# Antibody Fv changes against the transcriptional regulator YqjI

Target, YqjI from Eubacteriales: MANRNLYRIEMLILKVLEEDDCYGYQLTQTIKEKTGGQIVLKEGTLYPVLYRLLDQGFITDRKELVGRRQTRVYYHLEPAGKEHLDKLIEDYYGLVDAIQCILGSR

Starting Fv, numbered sequentially along each chain: VH: QVQLVQSGAEVKKPGSSVKVSCKASGGTISEYGISWVRQAPGQGLEWMGGIFPIFDSTNYAQKFQGRVTITADESTSTAYMELSSLRSEDTAVYYCAREDAQTGVPTGFDIWGQGTMVTVSS VL: DIQMTQSPSTLSASVGDRVTITCRASQSILSMVAWYQQKPGKAPKLLIYKASSLQSGVPSRFSGSGSGTEFTLTISSLQPDDFATYYCQQYFSYPYTFGGGTKVEIK

Structure prediction before any mutation:
Amino acid sequence: MANRNLYRIEMLILKVLEEDDCYGYQLTQTIKEKTGGQIVLKEGTLYPVLYRLLDQGFITDRKELVGRRQTRVYYHLEPAGKEHLDKLIEDYYGLVDAIQCILGSR
Amino acid sequence: QVQLVQSGAEVKKPGSSVKVSCKASGGTISEYGISWVRQAPGQGLEWMGGIFPIFDSTNYAQKFQGRVTITADESTSTAYMELSSLRSEDTAVYYCAREDAQTGVPTGFDIWGQGTMVTVSS
Amino acid sequence: DIQMTQSPSTLSASVGDRVTITCRASQSILSMVAWYQQKPGKAPKLLIYKASSLQSGVPSRFSGSGSGTEFTLTISSLQPDDFATYYCQQYFSYPYTFGGGTKVEIK
């Protein structure tokens, strides 16, 4: 049975939204580019996480007209979401530091 | 206005294959999910699988794994569903349906093709 | 696979009646539920998505509610155009699955 990732997917999503509001595919593309292709979120993973973040009030959405007749939903990081992000980041680096006590410095 | 236009009805023998096309008229398919849903006479709706080109994602219901192949040709805005080793239980109307990724939050299937009747007769 | 149990399978009603159709998911699917209307010989038509969001062009007498595992479609005052078969569908995880359908017939 494969272990869960060392990071929470919502941490990555919220961090990207801290810089700019994004629509779903834009989140996937930004994360892929920033991680050099190492992390690629597909729709089946991405959208349930977004639904949960919306339900928790960590992000909001809005519809925008893009081009002539296309509408996109952009996600926006809310103050409660920023607080959650800061906690997720703190927890992540705490774990990394703990593991490094065994692995040693490089 | 975007429409999904499917290829015409087909009559097939058991053991053969069928390939149904689904062309997006007035738009593209690259930023949308295209799924295939079938309905046997007098029965409910059954999801077979789908493709999301922008996410490089193809998924199949386990029941059809190994018999169904779903592809997309983005240059012609056409999706295809091929079902092999046909049997009489595969007699159904086959629909293609669009799931909009551009809206960010999936909306279920907002646009459906007109359906393609496939009859498998022995 | 997530099972969608829809009830009732058949419903007889008169014009003007309030109609309620229910759908239960075998596990939590958040609010990732759609409702469709289908008339004989026609493709399904999206009515409701995200459990309660009304699709553009759908009359306001249609409404949806629920989250988690229990969902309802309500028609507040049935019209002659509403006699059809209705399906719920989850899009939380693959494979996507539909409820068994509810045929709404003239009483």

All structures and binding effects described here were computed rather than measured.

## VL tyrosine 91 to arginine

In CDR-L3, Tyr91 hydrogen-bonded to target Tyr51. Arginine was predicted to leave binding about the same, so the baseline stood. It found no stable partner, and the backbone bond from VH Pro106 to Tyr51 also disappeared, suggesting that these bonds contributed little.

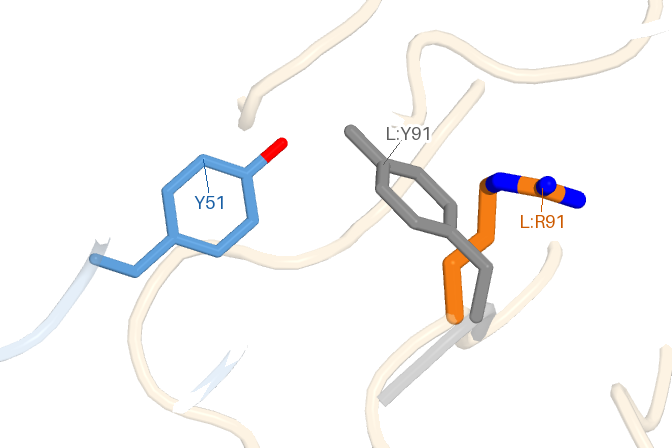
VL tyrosine 91 to arginine near Tyr51, with the old side chain gray, the new one orange and target residues blue. Dashes in these pictures mark polar contacts in a single prediction; the discussion ignores those that don't recur across predictions.

## VH isoleucine 54 to methionine

Ile54 of CDR-H2 rested against target Tyr25. Predicted binding hardly moved, and isoleucine stayed. Methionine covered the same ring, which apparently accepted either hydrophobic shape.

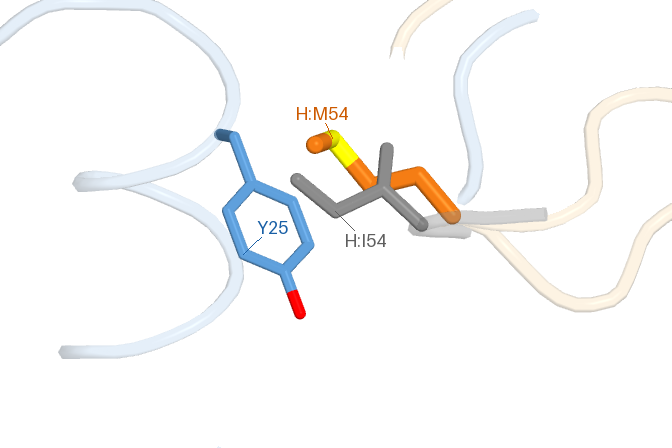
VH isoleucine 54 to methionine beside target Tyr25.

## VH glutamine 102 to threonine

Gln102 in CDR-H3 grazed the target strand at Thr71, Arg72 and Val73. No real difference in binding was predicted, and glutamine remained. Threonine brushed target Tyr23, Tyr25 and Tyr47 instead, seemingly trading one marginal contact for another.

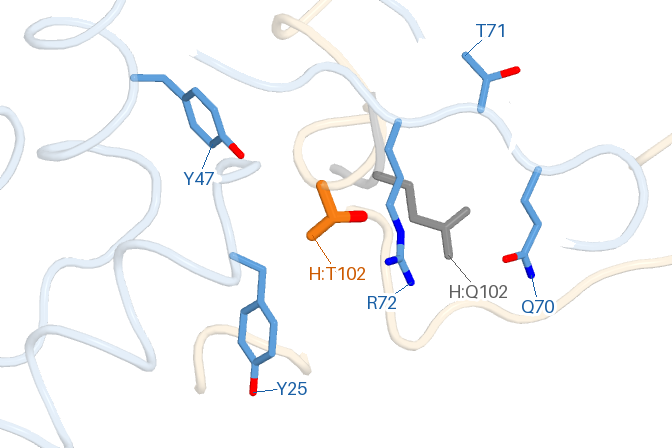
VH glutamine 102 to threonine with target Tyr25, Tyr47 and Gln70 to Arg72.

## VH serine 57 to histidine

Ser57 in CDR-H2 hydrogen-bonded to target Glu43. Histidine was predicted to weaken binding and was dropped. It kept that bond and lay against target Lys42 and Glu43, while VH Phe55 gained a backbone bond to Lys42. These contacts did not explain the loss.

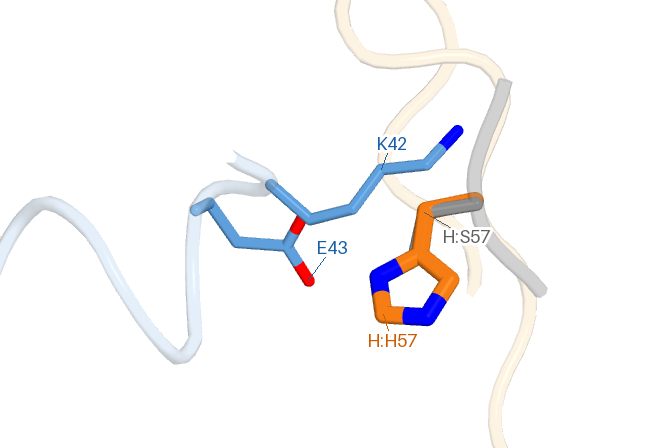
VH serine 57 to histidine beside target Lys42 and Glu43.

## VL serine 93 to isoleucine

Ser93 in CDR-L3 had no consistent contact with the target. The change was predicted to strengthen binding, and this mutant became the baseline. Isoleucine settled on target Pro48, probably burying nonpolar helix surface that serine could not cover.

Elsewhere, VH Asn59 bonded to target Glu43, VH Ser57 met Lys42, and VH Gln102 paired backbones with Val73. VH Ala101 lost its backbone bond to target Tyr47, VL Met32 left Pro48, and VL Lys50 left Tyr51.

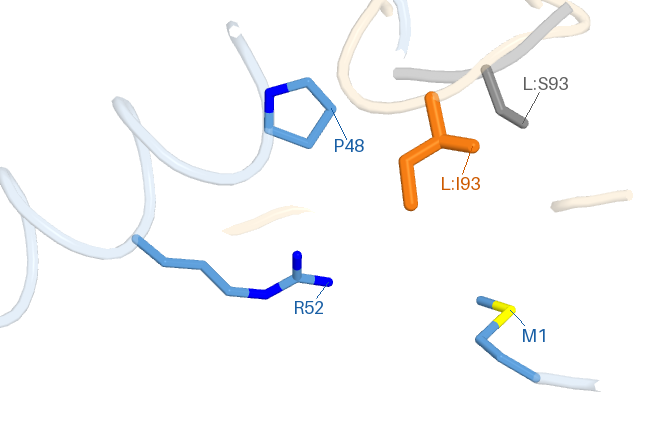
VL serine 93 to isoleucine with target Met1, Pro48 and Arg52.

## VH threonine 103 to aspartate

Thr103 in CDR-H3 only skimmed target Val73. Weaker binding was predicted with aspartate, which was set aside. It lay against target Tyr23 and Gly24 and hydrogen-bonded to Tyr47 and the Tyr25 backbone, but VH Gln102 lost its pairing with Val73. That loss, or the cost of partly burying a charge, may have outweighed the gains.

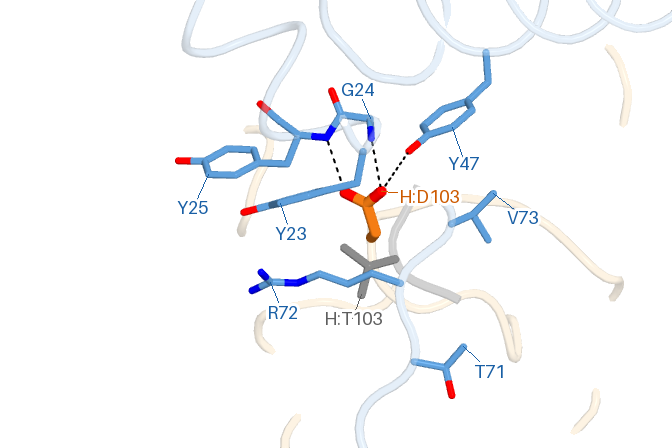
VH threonine 103 to aspartate among target Tyr23 to Tyr25, Tyr47 and Thr71 to Val73.

## VH aspartate 56 to glycine

Asp56 in CDR-H2 used its backbone to hydrogen-bond to target Lys42. Glycine was predicted to strengthen binding and joined Ile93 in the baseline. The bond survived, and CDR-H3 engaged further: Gln102 bonded to target Tyr47 and the Tyr25 backbone, and the Thr103 backbone to target Thr71. Added flexibility, or less negative charge near target Glu43, may have let the Fv seat better.

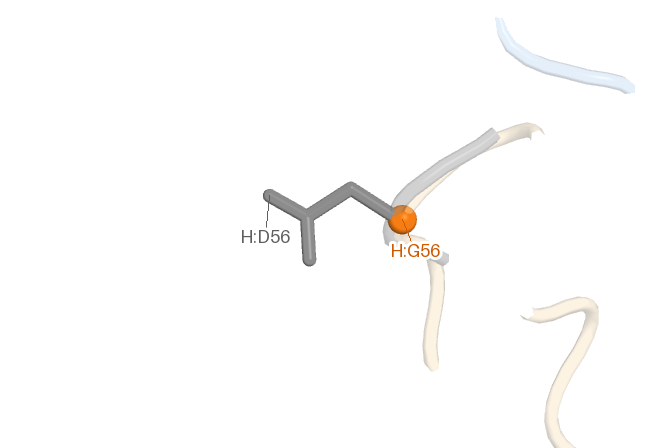
VH aspartate 56 to glycine, with no target residue close enough to be drawn.

## VL tyrosine 94 to proline

Tyr94 in CDR-L3 hydrogen-bonded to target Glu43 and covered Glu43 and Gly44. The mutant was predicted to weaken binding sharply and was discarded. Proline made no lasting contact, VH Gly56 and Ser57 let go of target Lys42, and VH Gln102 lost its bond to Tyr25. Lacking both reach and a hydroxyl, proline probably removed an anchor.

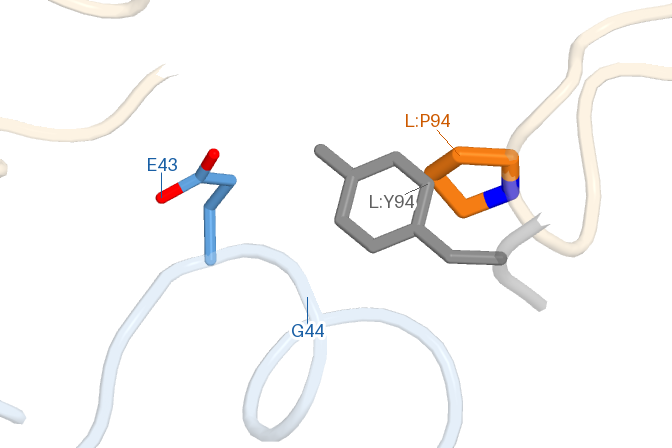
VL tyrosine 94 to proline near target Glu43 and Gly44.

## VH glycine 104 to leucine

Gly104 in CDR-H3 made glancing contact with target Lys63 and Val73. Leucine was predicted to weaken binding greatly, so glycine stayed. The complex could not be modelled with confidence, leaving the cause uncertain, but the loop may have needed glycine's small size or backbone freedom.

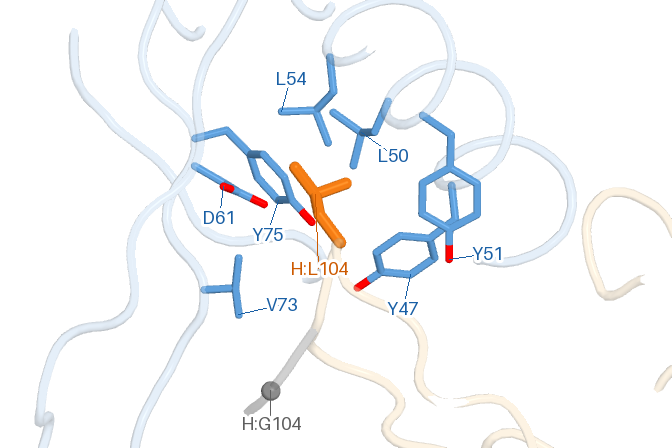
VH glycine 104 to leucine, overlaid on the baseline pose, with target Tyr47, Tyr51, Val73 and Tyr75.

## VL tyrosine 91 to tryptophan

In this baseline, Tyr91 was only just in contact with target Tyr51. A large loss of binding was predicted, and tryptophan was rejected. It held no target residue, and the Fv shifted. VH Val105 and VL Ser31 met target Tyr51 and the VH Gly104 backbone bonded to Tyr75, while VH Gln102 lost its bonds to Tyr25 and Tyr47. Since flexible arginine had been tolerated earlier, the broad, rigid ring may have been the problem.

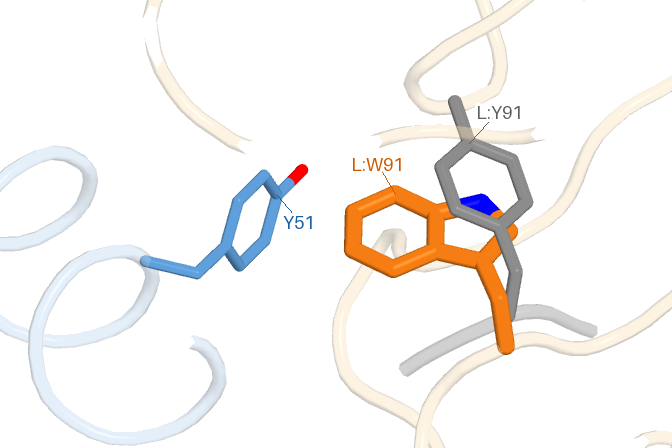
VL tyrosine 91 to tryptophan near target Tyr51.

## VH phenylalanine 55 to tyrosine

Phe55 in CDR-H2 nestled among target Tyr25, Thr28, Lys42, Glu43, Leu46 and Tyr47. Adding a hydroxyl was predicted to weaken binding, and phenylalanine was retained. Tyrosine bonded to target Tyr47 and the Tyr25 backbone but lost Leu46, while VH Gln102 parted from Val73 and VH Ser57 from Lys42. The hydroxyl probably kept the ring from sitting as deeply.

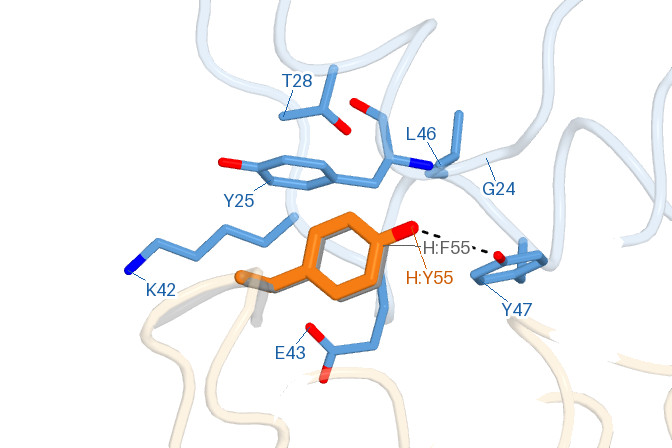
VH phenylalanine 55 to tyrosine among target Tyr25, Thr28, Glu43, Leu46 and Tyr47.

## VL tyrosine 94 to aspartate

Tyr94 still lay over target Glu43 and Gly44, bonded to the glutamate. Aspartate was predicted to weaken binding severely and was not kept. No reliable binding arrangement emerged. The ring's loss was a likely cause, perhaps compounded by repulsion from Glu43.

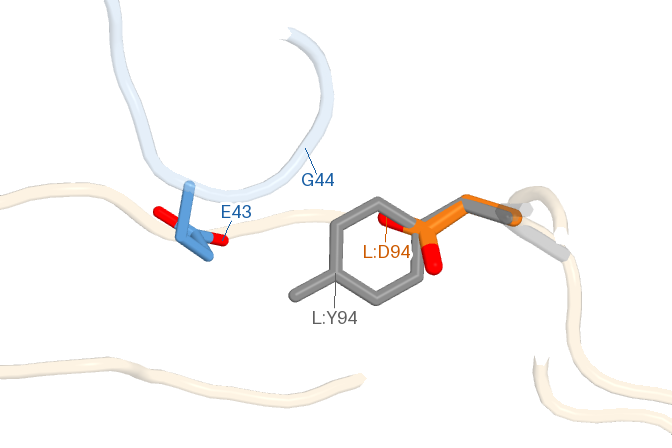
VL tyrosine 94 to aspartate, overlaid on the baseline pose, with target Glu43 and Gly44.

## VL tyrosine 94 to methionine

Methionine replaced the same tyrosine at target Glu43 and Gly44. Predicted binding again weakened greatly, leaving the baseline unchanged. The new side chain only brushed Glu43, and VH Gln102 lost its pairing with target Val73. Hydrophobic length alone apparently could not replace a ring bearing a hydrogen-bond donor.

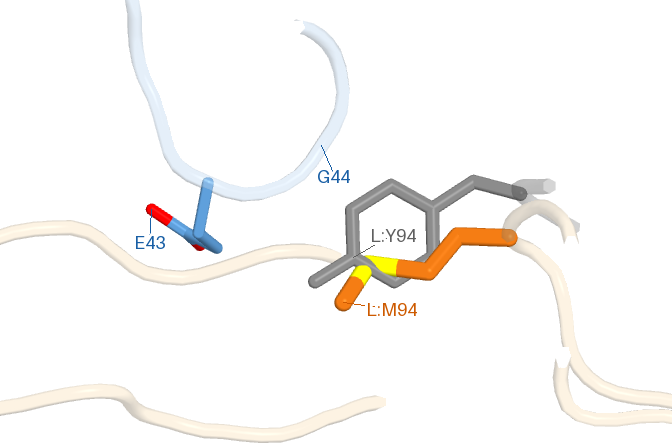
VL tyrosine 94 to methionine near target Glu43 and Gly44.

## VH proline 106 to asparagine

Pro106 in CDR-H3 sat against target Tyr51. The change was predicted to weaken binding and went no further. Asparagine scarcely reached that ring, and VH Gln102 lost its bonds to target Tyr25, Tyr47 and Val73. Proline probably both supplied a nonpolar face and held the loop in shape.

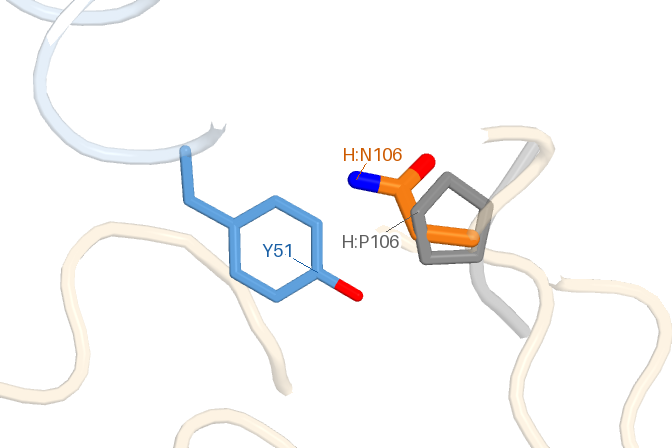
VH proline 106 to asparagine beside target Tyr51.

## VH threonine 103 to proline

Thr103 now rested on target Thr71 and bonded to it through the backbone. With proline, much weaker binding was predicted, so threonine stayed. Proline left Thr71 and merely grazed target Tyr47, while VH Ala101 lost Tyr47, VH Gln102 its bond to Tyr25, and VH Ser57 its contact with Lys42. Its constrained backbone, which has no amide hydrogen, probably distorted the loop.

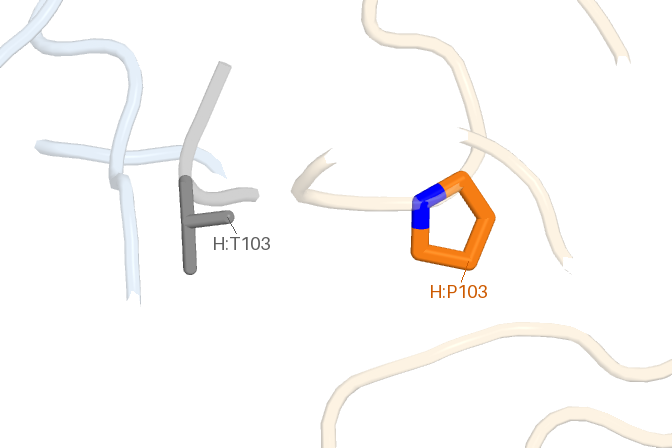
VH threonine 103 to proline, with the baseline Fv overlaid on the mutant pose and no target residue close enough to be drawn.

## VH alanine 101 to lysine

Ala101 in CDR-H3 lay against target Tyr47. Lysine was predicted to strengthen binding and entered the baseline. It kept Tyr47, ran alongside target Glu43 and formed a salt bridge with it, probably benefiting from both its long hydrocarbon stem and its charged tip. VH Phe55 gained target Gly24, while VH Phe55, Gly56 and Ser57 all released Lys42, which thus seemed dispensable.

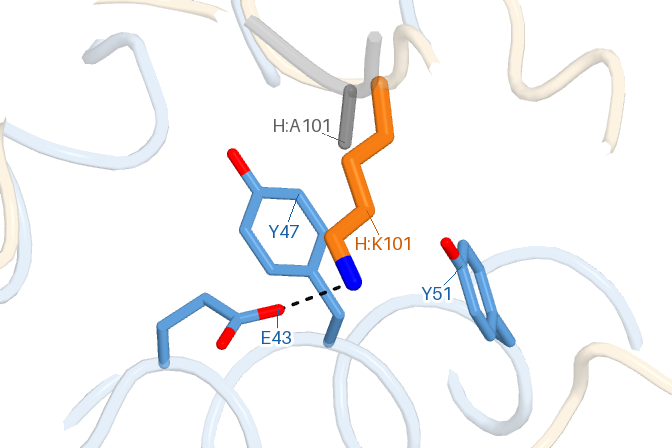
VH alanine 101 to lysine with target Glu43, Tyr47 and Tyr51.

## VH glycine 104 to leucine, in the Lys101 background

Gly104 still sat at the fringe of target Lys63 and Val73. Here too leucine was predicted to weaken binding greatly and was dropped. It lay against target Asp61, Arg62 and Lys63, but VH Lys101 no longer rested on Glu43, and VH Gln102 lost its bonds to Tyr25 and Tyr47. Accommodating the side chain probably displaced the loop.

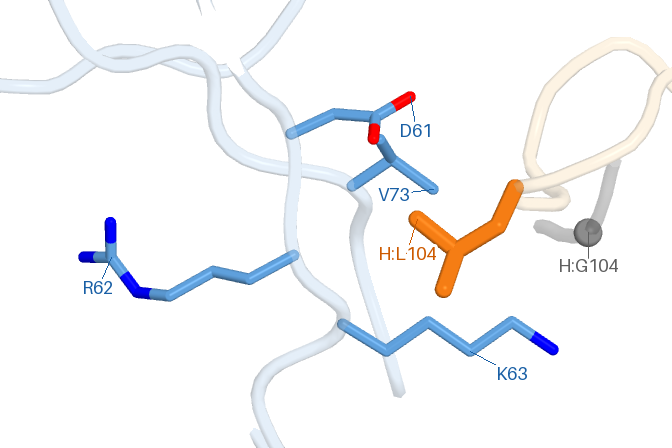
VH glycine 104 to leucine, with the baseline Fv overlaid on the mutant pose, near target Asp61 to Lys63 and Val73.

## VH glutamine 102 to tyrosine

Gln102 hydrogen-bonded to target Tyr47 and to the backbones of Tyr25 and Val73. Binding was predicted to be essentially unchanged, and glutamine remained. Tyrosine preserved the Val73 pairing and lay against target Tyr23, Tyr25 and Arg72, although VH Ile54 lost Tyr25. Ring packing apparently compensated for the missing side-chain bonds.

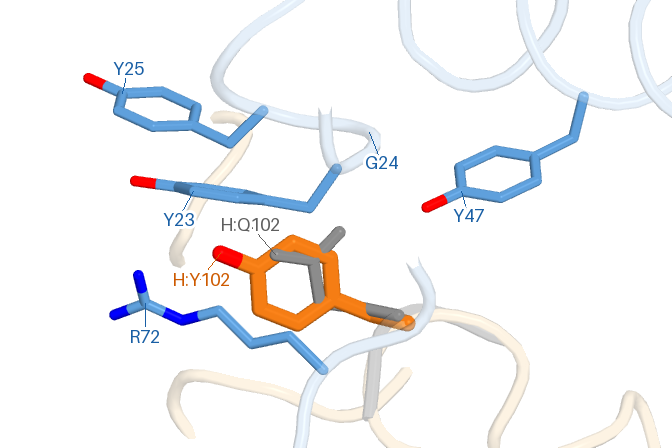
VH glutamine 102 to tyrosine among target Tyr23 to Tyr25, Tyr47 and Arg72.

## The final design

The best design combined VL serine 93 to isoleucine, VH aspartate 56 to glycine and VH alanine 101 to lysine. It was predicted to bind far more strongly than the starting Fv, through a confidently modelled interface.

Final Fv: VH: QVQLVQSGAEVKKPGSSVKVSCKASGGTISEYGISWVRQAPGQGLEWMGGIFPIFGSTNYAQKFQGRVTITADESTSTAYMELSSLRSEDTAVYYCAREDKQTGVPTGFDIWGQGTMVTVSS VL: DIQMTQSPSTLSASVGDRVTITCRASQSILSMVAWYQQKPGKAPKLLIYKASSLQSGVPSRFSGSGSGTEFTLTISSLQPDDFATYYCQQYFIYPYTFGGGTKVEIK

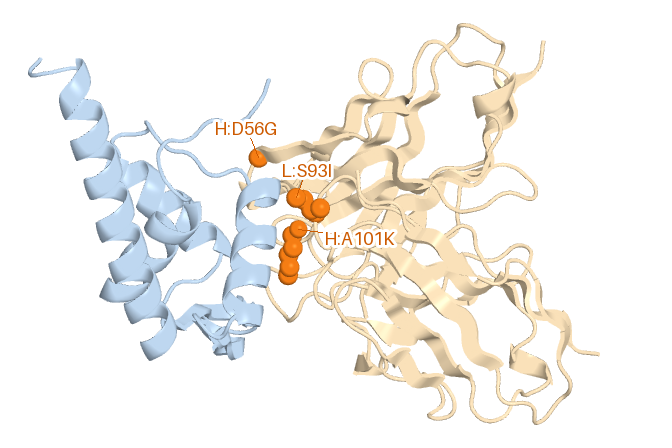
The final complex, with the target pale blue, the Fv pale orange and the changed side chains as orange spheres.

## What YqjI wants from a binder

The predictions favored surrounding target Glu43 with tyrosine at VL 94, lysine at VH 101 and VH Phe52 alongside. They also favored nonpolar cover on the target helices: VH Phe55 among Tyr25, Leu46 and Tyr47, VL Ile93 on Pro48, and VH Pro106 on Tyr51. VL Leu30, Met32 and Phe92 completed the cover around Tyr51.

Along the target strand, the favored model paired the VH 102 backbone with Val73, bonded VH Thr103 to Thr71, and placed VH Glu31 at Gln70 and Arg72. Glycine was preferred at VH 56 and 104, while VH 54 and 102 tolerated other side chains.

The predictions argued against replacing VL Tyr94 or VH Pro106, and against tryptophan at VL 91, tyrosine at VH 55, histidine at VH 57, aspartate or proline at VH 103, and leucine at VH 104. Extra local contacts did not improve predicted binding when they cost CDR-H3 its existing hold.